Researcher: Which surface of N5-carboxyaminoimidazole ribonucleotide mutase does this 64-residue minibinder cover?

The target sequence is MQAKIGIIMGSDSDLPVMKEAAEILDHFKIEYELTVVSAHRTPKRLNDYAQTAAAKGLKVIIAGAGGAAHLPGMVAAVSNLPVIGVPIKTSKLSGLDSLYSIVQMPPGVPVATVAINGAQNAALLAVQILALNNQDLEQKQQEYRQEMEAKVLKTAAKLEEQGYQNYLERSAKFAD

The starting binder is SLKEQNKVYDEIMKLYMENGDIPELERKIDELEEIYKEDGVDEDFILEFKYVMAEVVKKVRARQ

A model of the two together, with the target as the first chain:
Amino acid sequence: MQAKIGIIMGSDSDLPVMKEAAEILDHFKIEYELTVVSAHRTPKRLNDYAQTAAAKGLKVIIAGAGGAAHLPGMVAAVSNLPVIGVPIKTSKLSGLDSLYSIVQMPPGVPVATVAINGAQNAALLAVQILALNNQDLEQKQQEYRQEMEAKVLKTAAKLEEQGYQNYLERSAKFAD
Amino acid sequence: SLKEQNKVYDEIMKLYMENGDIPELERKIDELEEIYKEDGVDEDFILEFKYVMAEVVKKVRARQ
Repeated sequence: MQAKIGIIMGSDSDLPVMKEAAEILDHFKIEYELTVVSAHRTPKRLNDYAQTAAAKGLKVIIAGAGGAAHLPGMVAAVSNLPVIGVPIKTSKLSGLDSLYSIVQMPPGVPVATVAINGAQNAALLAVQILALNNQDLEQKQQEYRQEMEAKVLKTAAKLEEQGYQNYLERSAKFAD
Repeated sequence: SLKEQNKVYDEIMKLYMENGDIPELERKIDELEEIYKEDGVDEDFILEFKYVMAEVVKKVRARQ
């Protein structure tokens, strides 16, 4: 199977955020690459990835901007594919300046930018791009939205029935 | 600082897209490399930056 989306990052320290994009693509059963493009001894890896992505059949690149804040813009400078930039909060950086570095691209080198740590929405946007010419994906997107709405309604009904104290006690996500 | 990095980075990208003066582009690339080093940016990233920038310079030359 040929990958359609590339998920890239400058360091594996960004993986806890960027894995959320991969989880969305797994849900939609979309083939993707998930990799680090800054290798210690092979410095051409980023440039080679960006220039060959389209020829390999990739349609969209999702690029994390943690410690490598300029990674998405550098990919966009040398690739013709759409680039979606994910600003990432790190232990040293709030993510705000990384957001600035990718949203302030000059005319001609666009990067579509999502919220800080917003890797899920980066993947959903990439699915939307693929779905423009894929009716089955378009239908799966509609089903995904319906599932989210149903989940909200189910949560609301449960909270209304139980009251907030019982709801907090019974929900595993609030457990210490 | 990342603010200083972003200022020079934006200038590089503008020179790239406007087919600007190649000596100026090369000087700005060198300037940003030094700012990266001063800020403690990972050496592997700086190397990747340099290789991508070499491709950028090549593309500007090809347009002229």

Modeller: It covers a patch of helices and loops, with the target's His70, Met74 and Val78 in the middle, Ser38 to Gln51 on one side and Asp97 to Val109 on the other. The structures and outcomes here all come from computational prediction, not measurement. Each trial is compared with the working design, the best one so far.

Researcher: What does Glu48→Arg do in the binder's third helix?

Modeller: Predicted affinity falls sharply. Glu48 hydrogen-bonds to the backbone of the target's Arg45 and Leu46, whereas the arginine variant cannot be placed reliably. The site probably suits a carboxylate that accepts backbone hydrogen bonds, a role arginine cannot fill.

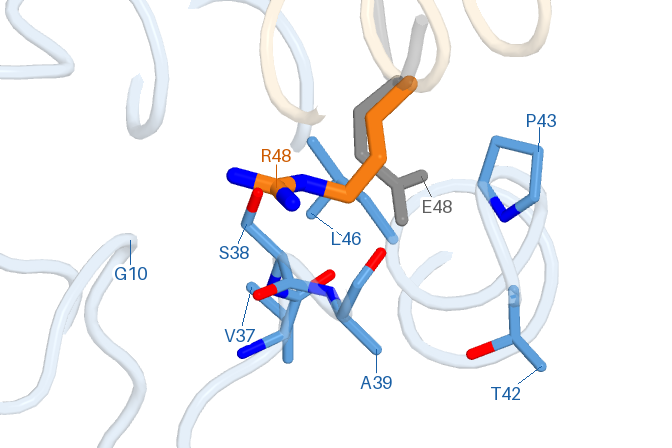
Glu48→Arg overlaid on the earlier pose, with the old side chain gray, the new one orange, and target residues including Ser38, Ala39 and Leu46 blue. Here and below, any dashes link polar atoms that lie close in one sampled model; the description keeps to bonds found in a majority of the models.

Researcher: And Tyr51→Thr, a turn further along?

Modeller: It is predicted to weaken binding. Tyrosine rests against the target's Pro43 and Lys44; threonine keeps Lys44 and reaches Asn47 but leaves Pro43. The lost packing may contribute, though it need not be the whole explanation.

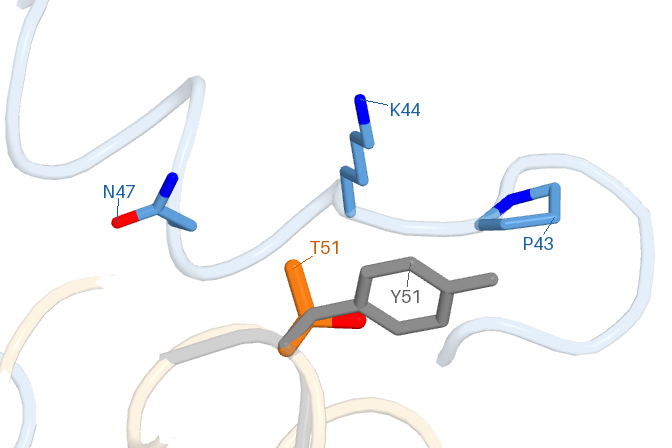
Tyr51→Thr beside the target's Pro43, Lys44 and Asn47.

Researcher: What about Leu2→Arg with Lys14→Trp, both in the first helix?

Modeller: The pair is predicted to diminish binding greatly. Leu2 lies against the target's Ala69 and Asp97, while Lys14 only grazes Pro106. No dependable binding arrangement emerges afterward, and the effects of the two substitutions cannot be separated.

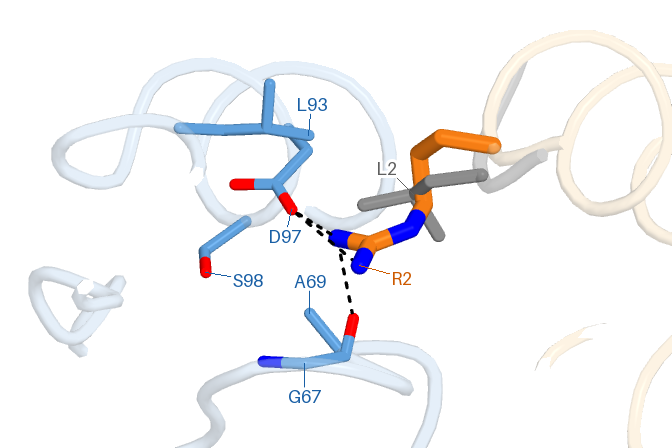
Leu2→Arg near the target's Ala69, Leu93 and Asp97.

Researcher: How does Tyr9→Lys fare, midway along that helix?

Modeller: It is predicted to destabilize the complex severely. Tyr9 sits against the target's His70 and Met105 and hydrogen-bonds to the Met74 backbone. With lysine, the binder's placement becomes uncertain, plausibly because a flexible, charged chain replaces a ring in largely nonpolar surroundings.

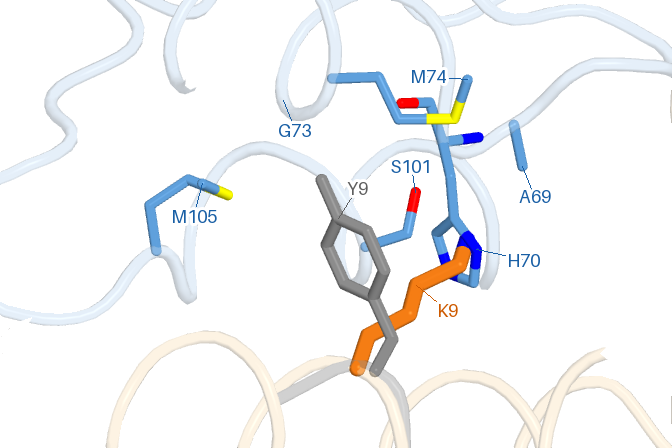
Tyr9→Lys overlaid on the earlier pose, among the target's His70, Met74 and Met105.

Researcher: What happens with Lys59→Arg, late in the third helix?

Modeller: Predicted affinity rises, and Arg59 enters the working design. Lysine simply leans on the target's Val78. Arginine keeps that contact and hydrogen-bonds to Gln51 and the Val78 backbone, suggesting that its branched tip bridges partners lysine misses. Elsewhere, binder Phe45 gains contact with the target's His70 and Leu71, while binder Asn6 loses a hydrogen bond to the Asp97 backbone.

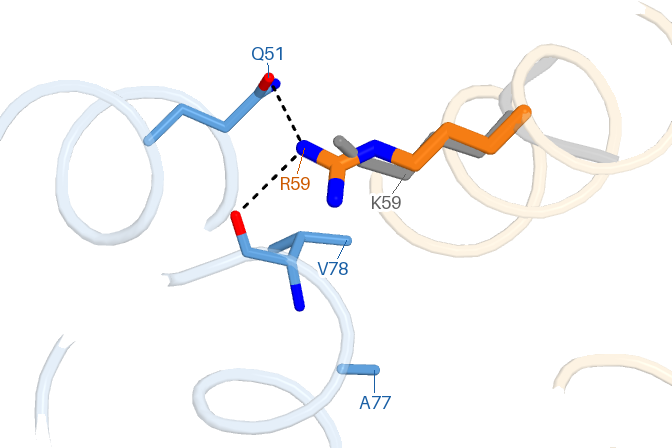
Lys59→Arg with the target's Gln51, Ala77 and Val78.

Researcher: And Tyr9→Phe?

Modeller: This variant is predicted to bind more tightly, so Phe9 is kept. Removing the hydroxyl removes the hydrogen bond to the target's Met74 backbone, but the ring now nestles against Met74 as well as His70, Gly73 and Met105. That bond may not have repaid the cost of taking a polar group out of water.

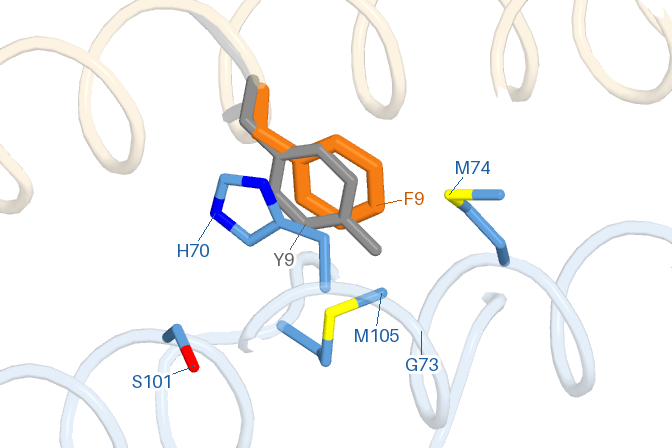
Tyr9→Phe among the target's His70, Gly73, Met74 and Met105.

Researcher: What does Phe9→Thr do?

Modeller: Predicted affinity falls steeply. The ring that contacts the target's His70, Gly73, Met74 and Met105 is gone, and the binder has no convincing position. Threonine is probably too small to fill the space; together with lysine, it points to a need for nonpolar bulk.

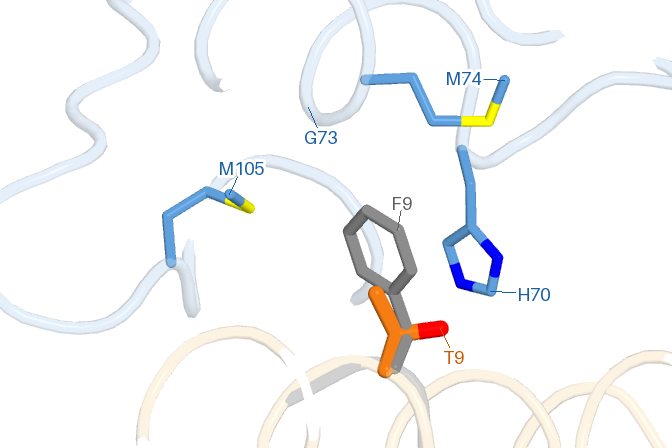
Phe9→Thr overlaid on the earlier pose, with the target's His70, Gly73, Met74 and Met105.

Researcher: How about Asn6→His, a turn earlier?

Modeller: It is predicted to diminish binding. In the working design, Asn6 touches the target's Ser101 and hydrogen-bonds to His70 and, once again, the Asp97 backbone. Histidine retains Asp97 and Ser101 and adds Tyr100, but loses the His70 bond, while binder Leu2 slips off the target's Ala69. The larger ring may fit this polar niche less well.

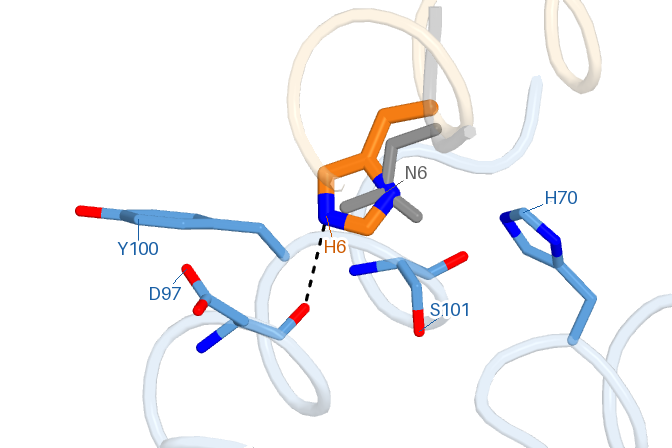
Asn6→His near the target's His70, Asp97, Tyr100 and Ser101.

Researcher: What comes of Leu2→Met with Asp10→Tyr in the same helix?

Modeller: Together they are predicted to strengthen binding, and both are carried forward. Methionine keeps leucine's contacts with the target's Ala69 and Asp97. Where Asp10 only brushes the target's Gln104 and Pro106, tyrosine lies against both and Met105. Covering that loop is a plausible benefit, but neither substitution is tested alone.

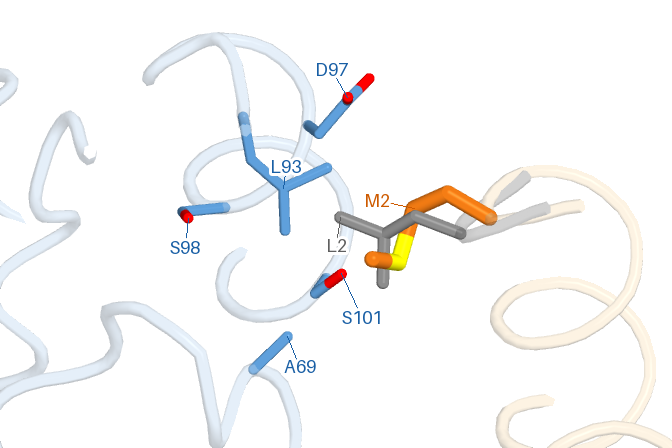
Leu2→Met near the target's Ala69, Leu93 and Asp97.

Researcher: And Met17→Thr, at that helix's far end?

Modeller: Predicted affinity is about the same, so Met17 stays. Both side chains touch the target's Gly108 and Val109, and threonine adds a hydrogen bond to the Pro107 backbone. An extra bond need not help, since it replaces bonds to water.

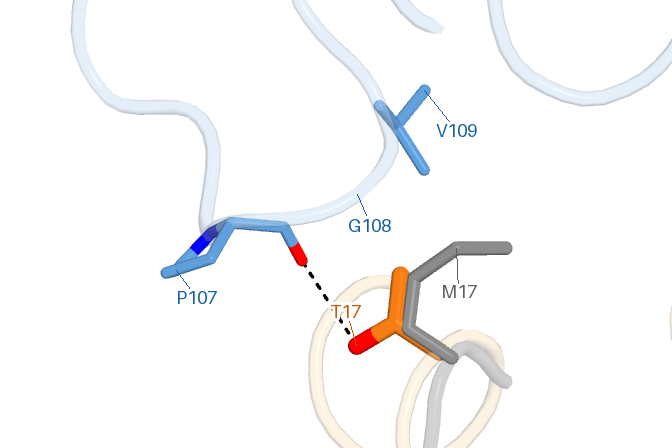
Met17→Thr beside the target's Pro107, Gly108 and Val109.

Researcher: What does Glu55→Thr do in the third helix?

Modeller: It leaves predicted binding essentially unchanged, and Glu55 remains. Threonine keeps the target's Val78 and trades contact with Gln51 for a hydrogen bond to Asn47, while binder Met13 gains the target's Val109. These changes may roughly cancel.

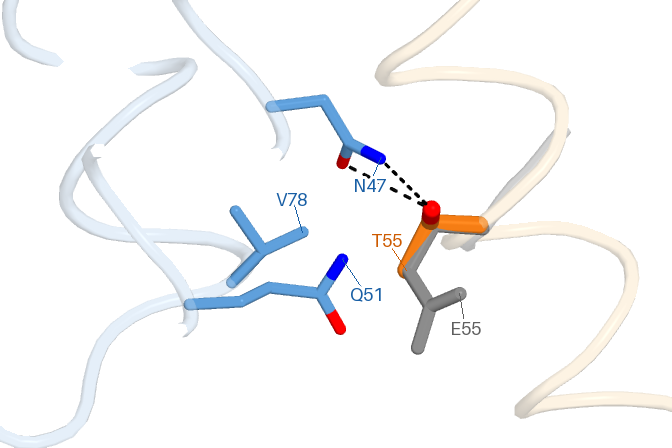
Glu55→Thr with the target's Asn47, Gln51 and Val78.

Researcher: What about Gln5→His in the first helix with Tyr36→Ser in the second?

Modeller: That variant is predicted to bind far more weakly. Tyr36 both rests on and hydrogen-bonds to the target's His70, whereas serine makes no lasting contact. His5 forms both kinds of interaction with His70, which Gln5 hardly reaches. It may be a poor stand-in for the tyrosine, though either substitution could be responsible.

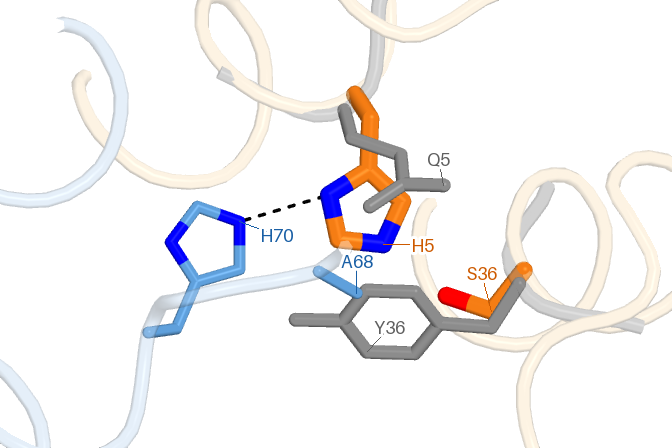
Gln5→His and Tyr36→Ser near the target's Ala68 and His70.

Researcher: How do Tyr16→Ala and Arg59→Leu fare together?

Modeller: They are predicted to destabilize the complex greatly. Tyr16, in the first helix, lies on the target's Ala77 and hydrogen-bonds to its backbone; alanine holds no contact. Leu59 merely skims Ala77 and Val78, losing arginine's hydrogen bonds. Binder Glu55 picks up the target's Asn47 and a bond to Gln51, while binder Met13 leaves Met105. Losing both holds on this target helix probably matters, in unknown proportions.

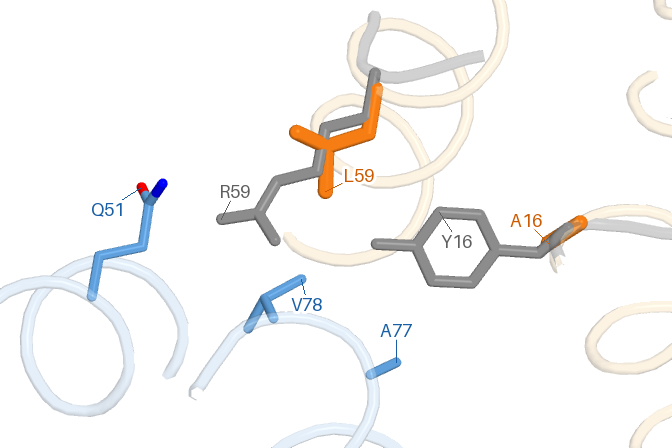
Tyr16→Ala and Arg59→Leu around the target's Gln51, Ala77 and Val78.

Researcher: And Leu47→Phe with Glu55→Tyr, both in the third helix?

Modeller: Predicted affinity falls. Phenylalanine gives up leucine's contact with the target's Ala39, while tyrosine touches Gln51 and Val78 as glutamate does. The binder's Met13 and Val52 lose the target's Met105 and Val78 respectively, and binder Arg59 loses its Gln51 bond. Added bulk at either position may disturb the wider fit.

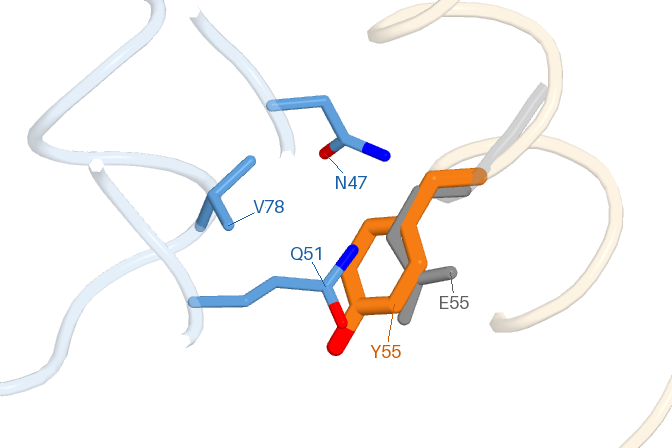
Glu55→Tyr beside the target's Asn47, Gln51 and Val78.

Researcher: What happens with Tyr51→Glu?

Modeller: Predicted affinity holds roughly level, so Tyr51 stays. Glutamate leaves the target's Pro43 and Lys44 and scarcely reaches Asn47, while binder Glu48 loses its Lys44 contact and Arg45 backbone bond. The ring is therefore dispensable, and the contacts do not explain why glutamate is tolerated when threonine is not.

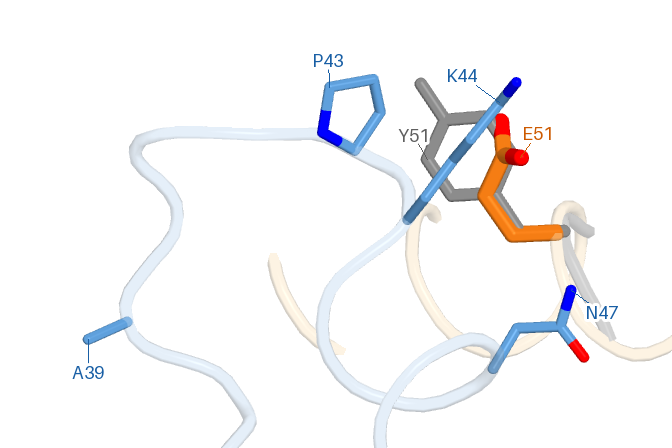
Tyr51→Glu near the target's Pro43, Lys44 and Asn47.

Researcher: And Asn6→Ala?

Modeller: It is predicted to weaken binding substantially. Asn6 now hydrogen-bonds to the target's His70 and Ser101; alanine touches Tyr100 and Ser101 but forms neither bond. The binder's Tyr36 and Glu48 also lose packing against the target's His70 and Lys44 respectively. Histidine and alanine both lose the His70 bond, suggesting that it matters.

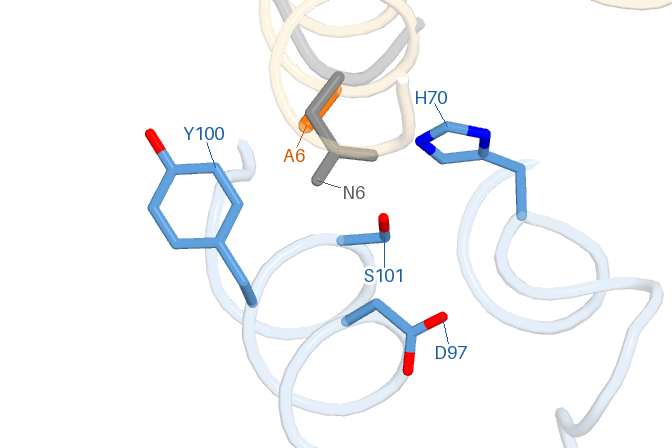
Asn6→Ala among the target's His70, Asp97, Tyr100 and Ser101.

Researcher: Which design comes out best overall?

Modeller: The one carrying Leu2→Met, Tyr9→Phe, Asp10→Tyr and Lys59→Arg. It is predicted to bind far more tightly than the start, with a confidently modelled interface.

Its sequence is SMKEQNKVFYEIMKLYMENGDIPELERKIDELEEIYKEDGVDEDFILEFKYVMAEVVKRVRARQ

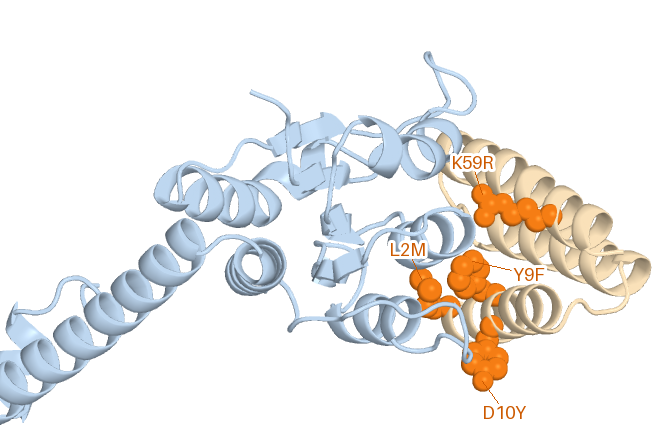
The final complex, with the target pale blue, the binder pale orange and side chains that differ from the start as orange spheres.

Researcher: What does this target want from a binder?

Modeller: The predictions favor a nonpolar ring at binder position 9, against the target's His70, Met74 and Met105, with well-placed polar groups around it. These are glutamate at 48 for the backbone of Arg45 and Leu46, asparagine at 6 for His70, and arginine at 59 for Gln51 and the Val78 backbone.

Paired trials give less certain support to tyrosines at binder positions 10, 16 and 36, methionine at 2 and leucine at 47. The binder's Met13, Phe45, Phe49 and Val52 add nonpolar packing and Asp44 adds hydrogen bonds, but none is varied. Positions 17 and 55 tolerate threonine, and 51 tolerates glutamate but not threonine.

The predictions argue against reversing the charge at 48, putting a small or charged residue at 9, or replacing Asn6 with a side chain that cannot keep its hydrogen bond to the target's His70.